# Editing a nanobody against a phage CI repressor-like domain

The target was the bacteriophage CI repressor N-terminal domain-containing protein from unclassified Sulfurovum.

Target sequence, possibly one domain of the protein: MIEFDDTITRLKQVLAQKTQKEKILDKEVAASLQLSPQYFAVIKRRKKIPYEALAHFSKQHGINLNWLLLAQDPPYLT

Starting nanobody, numbered sequentially rather than by an antibody scheme: QVQLQESGGGLVQPGGSLRLSCAASGSVSSINNMGWYRQAPGKQREQVATITRGGYTYYADSVKGRFTISRDNAKNTVYLQMNSLKPEDTAVYYCNALRPKSADYFYFSWGQGTQVTVSS

Backbone model:
């Protein structure tokens, strides 16, 4: 139901839109979640969803957390 | 490959309104988000408004309540209605289309830019 890879892909789209970068590196994802690159590499390998980090990211950027996690529209909070 | 054609920029007085248009052509079926960015002299280009294929909208805080983005998917055209314009809105406005390529690559197409100047 909630998939790590799909969640990170949607997060990367948010970052690409905001930063205007066509490629989003894992270190940039880690930085946006306020995680070390080393810790992010571990959770990516284990497919462990960083729920608290994603909640903070979604609040900071006005993103619907349920859209990040589940692709449930709308993607933006008003 | 997507080409974007902008129109509607100009000079207006503070408090005035402008409507920008951007028509997309080419490989338009792969376009996800369309939107508007702006760049003032000496500043980095910033996101102004974004609209998804499904019609969901995002606005920068500086324009909320004053700007409205809309989209006609049949014409592959996006519009930005800019009301209550302020001198701070003076910038070159760029139309943008985002097309996902993969999990970590995204293609952007950019228009040529249209100047909006808000001055008394």
């Amino acid at each position: 139901m909630i998939e790590f890879d799909d969640t990170i892909t949607r997060l990367k789209q948010v970052l690409a839109q905001k930063t205007q970068k066509e490629k989003i590196l894992d270190k940039e994802v880690a930085a946006s979640l306020q995680l070390s690159p080393q810790y992010f590499a571990v959770i990516k390998r284990r497919k462990k969803i960083p729920y608290e980090a994603l909640a903070h990211f979604s609040k900071q950027h006005g993103i619907n957390l349920n859209w990040l996690l589940l692709a449930q529209d709308p993607p933006y909070l008003t | 490959q997507v080409q974007l054609q902008e129109s509607g920029g100009g000079l207006v007085q503070p408090g005035g309104s402008l409507r920008l248009s951007c028509a997309a052509s080419g490989s338009v079926s792969s376009i996800n988000n369309m939107g508007w960015y702006r760049q003032a002299p000496g500043k980095q280009r910033e996101q102004v408004a974004t609209i998804t294929r499904g019609g969901y909208t995002y606005y920068a805080d500086s324009v909320k309540g004053r700007f409205t983005i809309s989209r006609d998917n049949a014409k592959n055209t996006v519009y930005l209605q800019m009301n209550s314009l302020k001198p701070e809105d003076t910038a070159v406005y760029y139309c943008n289309a985002l097309r996902p390529k993969s999990a970590d690559y995204f293609y952007f197409s950019w228009g040529q830019g249209t100047q909006v100047t808000v001055s008394s």

All structures and binding effects here are model predictions, and experiments might show something different.

## Y56R and L98Q

The first candidate, Y56R with L98Q, was predicted to bind much worse than the starting design, which remained the baseline. Binder Y56, in CDR2, had packed on the target loop at D73, P74 and P75, while L98, in CDR3, had rested on target Q13. The candidate had no reliable pose. Trading a ring and a hydrocarbon for flexible polar chains may have weakened either patch.

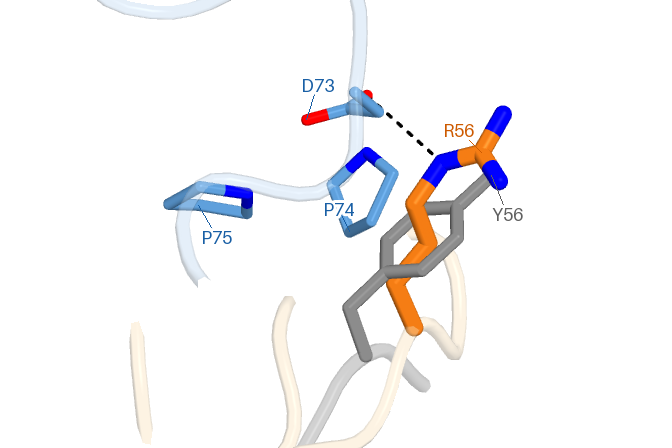
Y56R beside target D73, P74 and P75, with the old side chain gray, the new one orange and target residues blue. These views use one predicted model apiece and draw its polar contacts as dashes; the text follows the consensus of the predictions, so the two can differ.

## F106K and F108T

Combining F106K and F108T in CDR3 was predicted to be very harmful. F106 had lain against target helix residues K12, Q13 and A16, and F108 had covered target A16, Q17 and Q20 through E22. Both had made backbone hydrogen bonds to target E22. With the rings gone, no convincing complex emerged, perhaps because their packing had helped position that backbone.

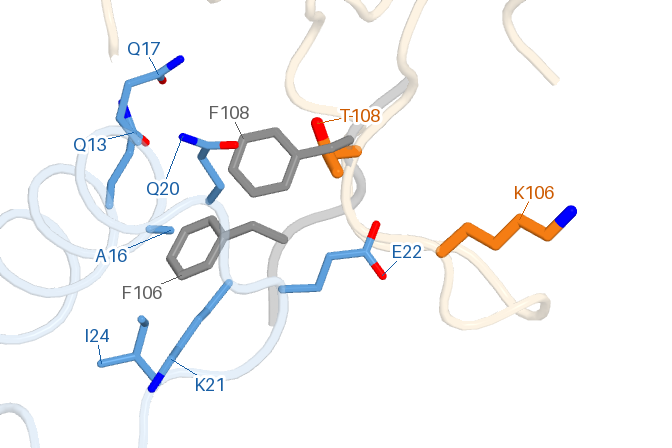
F106K and F108T, overlaid on the baseline pose, near target Q13, A16, Q17, Q20, K21, E22 and I24.

## N32L and A103S

With N32L and A103S, the nanobody was predicted to bind better, and this became the baseline. Position 32, in CDR1, only grazed target Q13 before and after, and CDR3 position 103 kept its packing on target T9. Elsewhere, binder T52 gained contact with target Y76, and L98 now lay against target Q17. The contacts at the edited sites did not explain the gain.

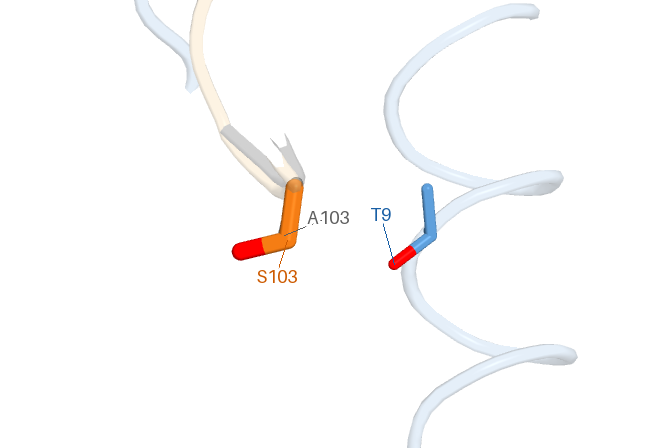
A103S beside target T9.

## Y56H and F108Y

The pair Y56H and F108Y was predicted to bind far worse. The old rings had packed on target D73 through P75 and on the stretch around target Q20, respectively. Both replacements were aromatic, yet the candidate had no dependable pose. Keeping a ring at each site was not enough, suggesting that size or polar-atom placement mattered at one or both.

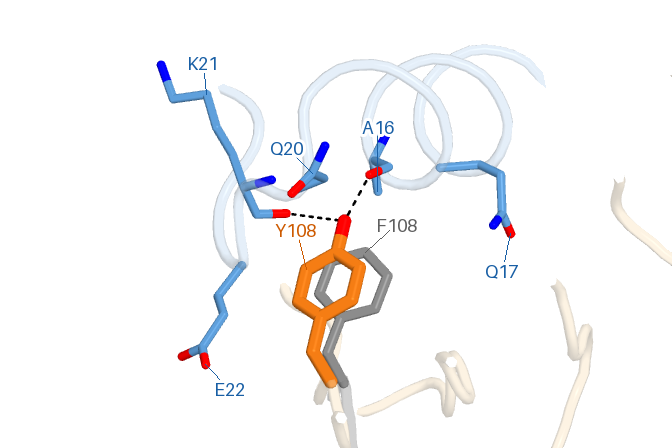
F108Y with target A16, Q17, Q20, K21 and E22.

## Y58R and F106L

Y58R together with F106L was predicted to do considerable harm. Binder Y58, in CDR2, had packed on target Y76, and F106 on the target helix. No trustworthy pose remained. Leucine preserved hydrophobicity but not the flat ring, while arginine added positive charge against a lysine-rich target segment; either could have been costly.

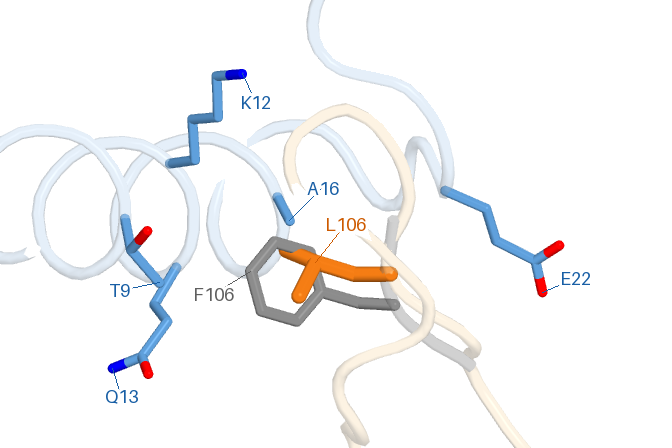
F106L with target T9, K12, Q13, A16 and E22.

## Y56W and F108P

Predicted binding was much worse with Y56W and F108P. W56 kept the tyrosine's contacts with target D73 through P75. P108, however, touched only target Q20 and E22 and lost the backbone hydrogen bond to E22, consistent with proline's lack of an amide hydrogen. Binder framework residue R45 also let go of target Q20. New hydrogen bonds to Q20 from binder Y37 and N96 apparently did not compensate.

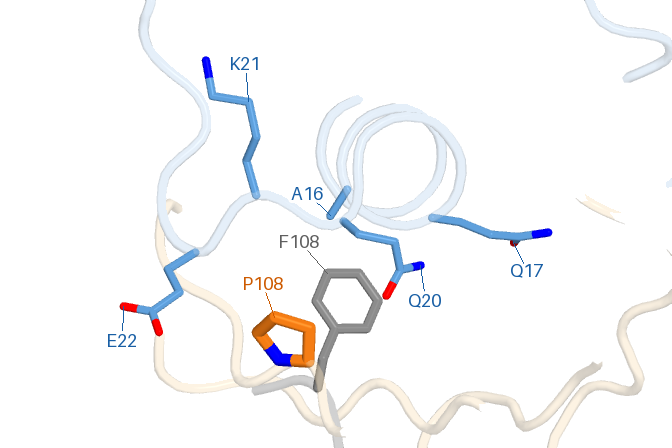
F108P with target A16, Q17, Q20, K21 and E22.

## F106R and F108A

Introducing F106R and F108A was predicted to be strongly harmful, and the nanobody could not be placed with confidence. The phenylalanines had together covered the target from K12 to E22. Alanine offered little surface in exchange, and arginine may have been unwelcome near the positive charge of target K12.

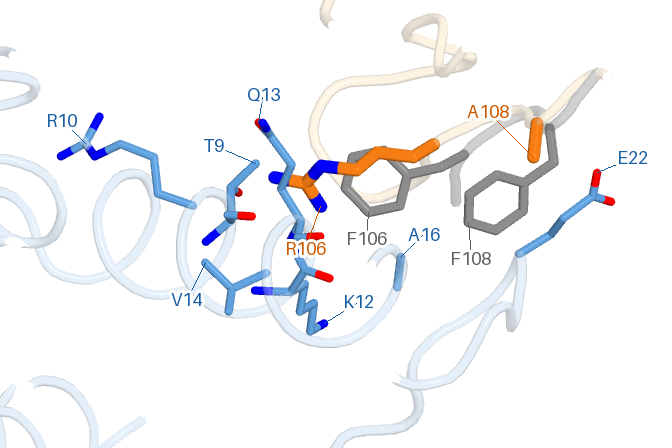
F106R and F108A, overlaid on the baseline pose, near target T9, R10, K12, Q13, V14, A16 and E22.

## S103G and Y107T

The CDR3 edits S103G and Y107T were predicted to be harmless, leaving binding about level and the baseline unchanged. G103 lost the packing on target T9, whereas T107 hydrogen-bonded to target E22, which the tyrosine had only brushed. Binder D104 gained a salt bridge to target K12 but lost its backbone bond to target I24, and binder Y105 gained a hydrogen bond to target K23. These changes seemed to cancel.

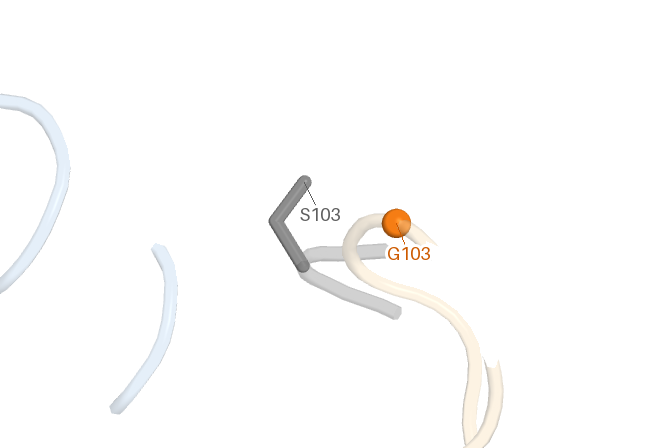
S103G, with the baseline binder overlaid on the candidate's pose and no target residue near enough to draw.

## Y58N and F106P

A candidate carrying Y58N and F106P was predicted to bind far worse and had no credible pose. The edits removed the rings that had met target Y76 and the target helix. Proline also restricts the backbone and cannot donate a hydrogen bond, so it may have disturbed the main-chain pairing of position 106 with target E22.

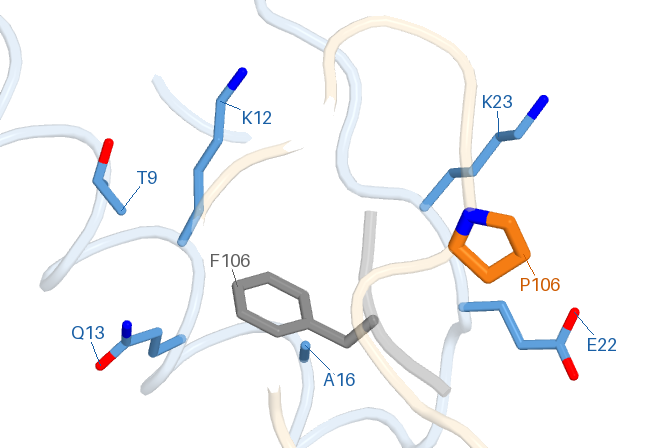
F106P with target T9, K12, Q13, A16, E22 and K23.

## T50H and Y56N

In CDR2, T50H with Y56N was predicted to be harmful. Where T50 had scarcely reached target Q17 and Y76, H50 packed on both and hydrogen-bonded to Y76. N56 shifted from target D73 toward Y76, bonding to its backbone while still touching the prolines. Binder N96, meanwhile, lost its hydrogen bond to target Q17. That loss, or the missing tyrosine ring, may have outweighed the new contacts.

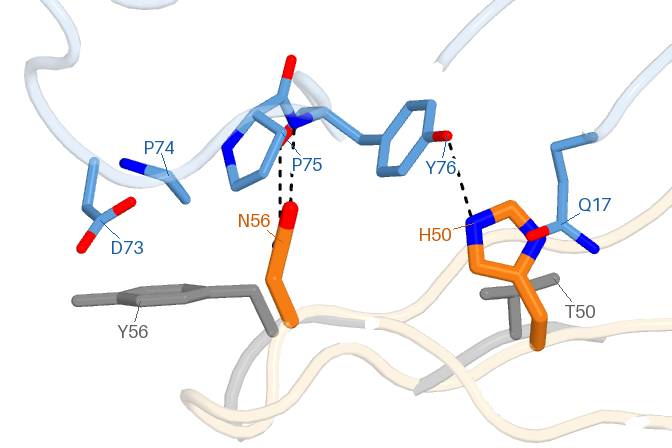
T50H and Y56N with target Q17, D73, P74, P75 and Y76.

## L98M and F108N

The nanobody was predicted to bind worse with L98M and F108N. M98 kept leucine's contact with target Q17 and added A16, but N108 only skimmed target Q20 through E22 and lacked the backbone bond to E22. Binder T52 also left target Y76, and N96 lost its bond to target Q17. Asparagine was plausibly too small to cover the surface the ring had occupied.

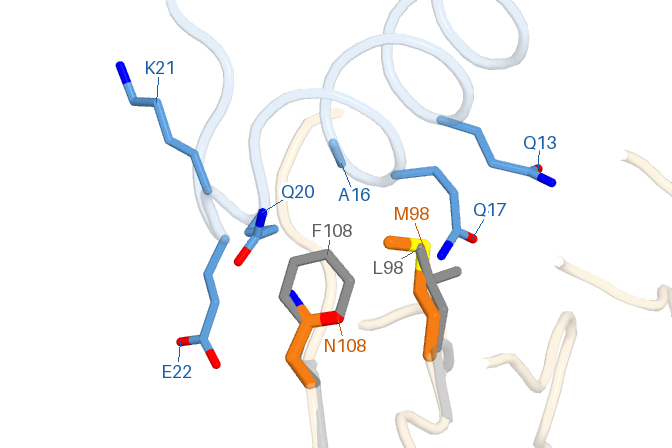
L98M and F108N with target Q13, A16, Q17, Q20, K21 and E22.

## T57P and F106M

Pairing T57P with F106M was predicted to be harmful. CDR2 position 57 stayed at the fringe of target Y76. M106 retained target Q13, A16 and the backbone bond to E22, but no longer packed on K12. Binder D104 exchanged packing on target K12 for a salt bridge, and T50 gained target Q17, while T52 and S103 lost their contacts. Methionine appeared to be only a partial substitute for the ring.

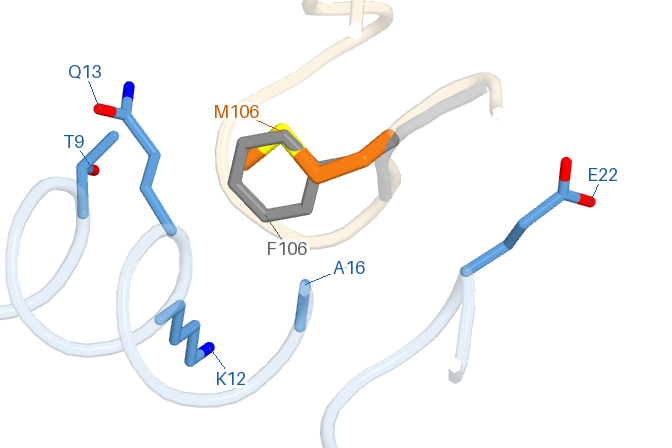
F106M with target T9, K12, Q13, A16 and E22.

## L32V and Y56M

L32V and Y56M gave a candidate predicted to bind much worse, with no well-defined pose. Binder L32 had made only glancing contact with target Q13, whereas Y56 had lain on target D73, P74 and P75. Aromatic faces pack well on proline rings, so losing tyrosine was the likelier cause, although the edits were not separated.

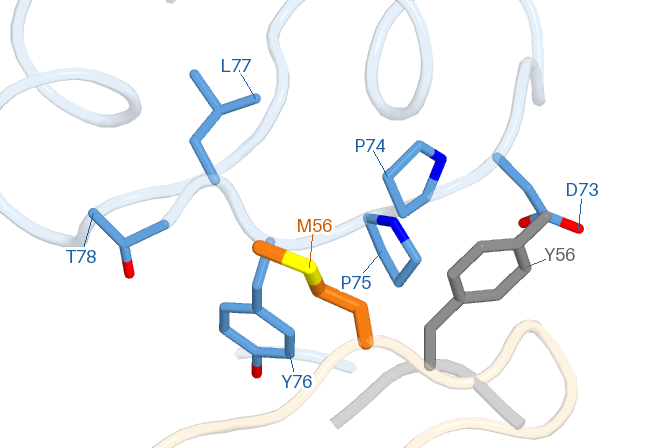
Y56M with target D73, P74, P75, Y76, L77 and T78.

## N33H and L98N

The predicted effect of N33H with L98N was very harmful. Both edits bore on target Q17: binder N33, in CDR1, had hydrogen-bonded to it, and L98 had packed against it. The candidate found no reliable placement. Changing the hydrogen-bond geometry and the nonpolar cover at once may have left this glutamine poorly accommodated.

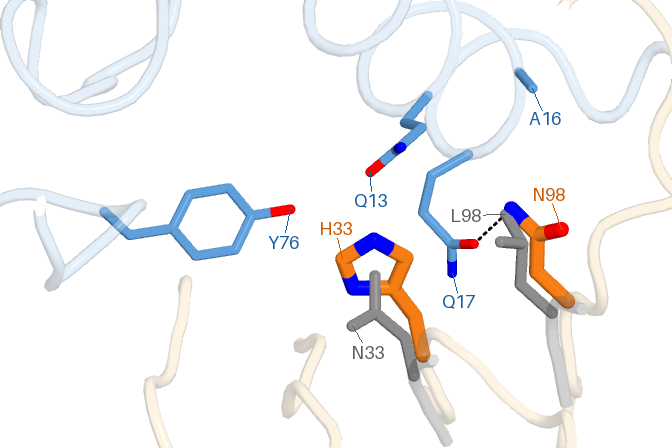
N33H and L98N with target Q13, A16, Q17 and Y76.

## Y58D and F108H

Y58D with F108H was predicted to be very helpful, and the candidate became the baseline. D58 still packed on target Y76 and added a salt bridge to target K18. H108 gave up some of phenylalanine's packing but kept target Q20, E22 and the backbone bond to E22. It also hydrogen-bonded to the backbone of target A16 and K21. Elsewhere, binder L32 settled on target Q13, and D104 on target K23.

An acid suits a nearby lysine, and a compact polar ring can both pack and satisfy exposed backbone groups. Either edit, or both, could have produced the gain.

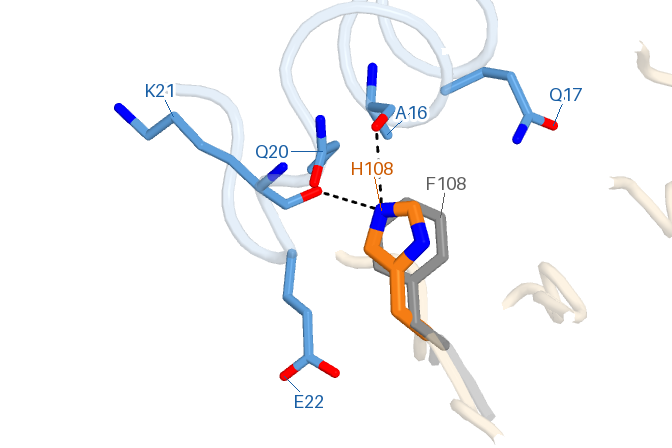
F108H with target A16, Q17, Q20, K21 and E22.

## R99E and P100K

With R99E and P100K in CDR3, predicted binding was worse, so the baseline stood. Neither original residue had touched the target consistently, and E99 did not either. K100 gained packing on target T9, and binder Y107 on target E22. The contacts did not explain the decline, though removing proline may have loosened the loop.

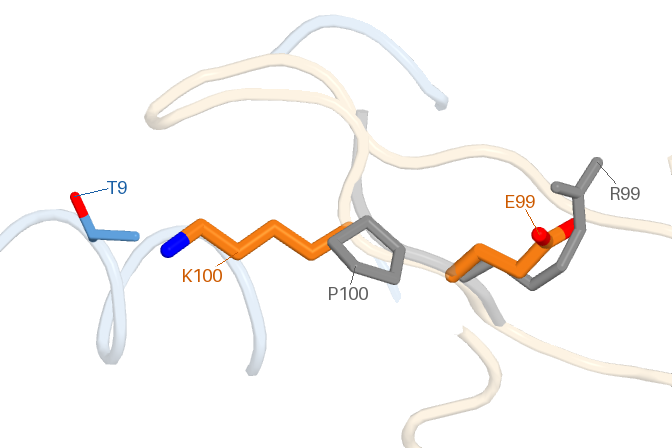
R99E and P100K with target T9.

## The resulting design

The best design carried N32L, A103S, Y58D and F108H. It had a confidently modelled interface and was predicted to bind far better than the start.

Final sequence: QVQLQESGGGLVQPGGSLRLSCAASGSVSSILNMGWYRQAPGKQREQVATITRGGYTDYADSVKGRFTISRDNAKNTVYLQMNSLKPEDTAVYYCNALRPKSSDYFYHSWGQGTQVTVSS

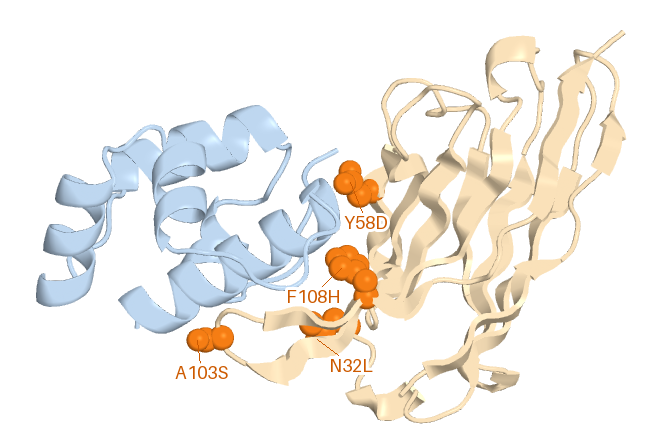
The whole final complex, with the target pale blue, the binder pale orange and side chains differing from the start as orange spheres.

## What the predictions favor

Because every candidate paired two edits, preferences at single positions remain inferences. The predictions favored a CDR3 that follows the end of the target helix and the loop beyond it, with binder positions 104, 106 and 108 making backbone bonds to target I24 and E22. Position 106 did best as phenylalanine against target K12, Q13 and A16. Position 108 did best as histidine, combining packing with hydrogen bonds to the target backbone.

The favored design met target Q17 with hydrogen bonds from binder N33, Y37 and N96 and nonpolar cover from L98, and held target Q20 with framework Y37, R45 and W110. In CDR2, it kept tyrosine at 56 on target P74 and P75 and placed aspartate at 58 by target K18. Binder positions 103 and 107 appeared more tolerant.

The predictions argued against replacing binder Y56 or F106, even with similar residues, and against proline at 106 or 108, small side chains at 108, polar ones at 98, and positive charge at 58 or 106. They also discouraged adding peripheral contacts at the expense of those around target Q17, Q20 and E22.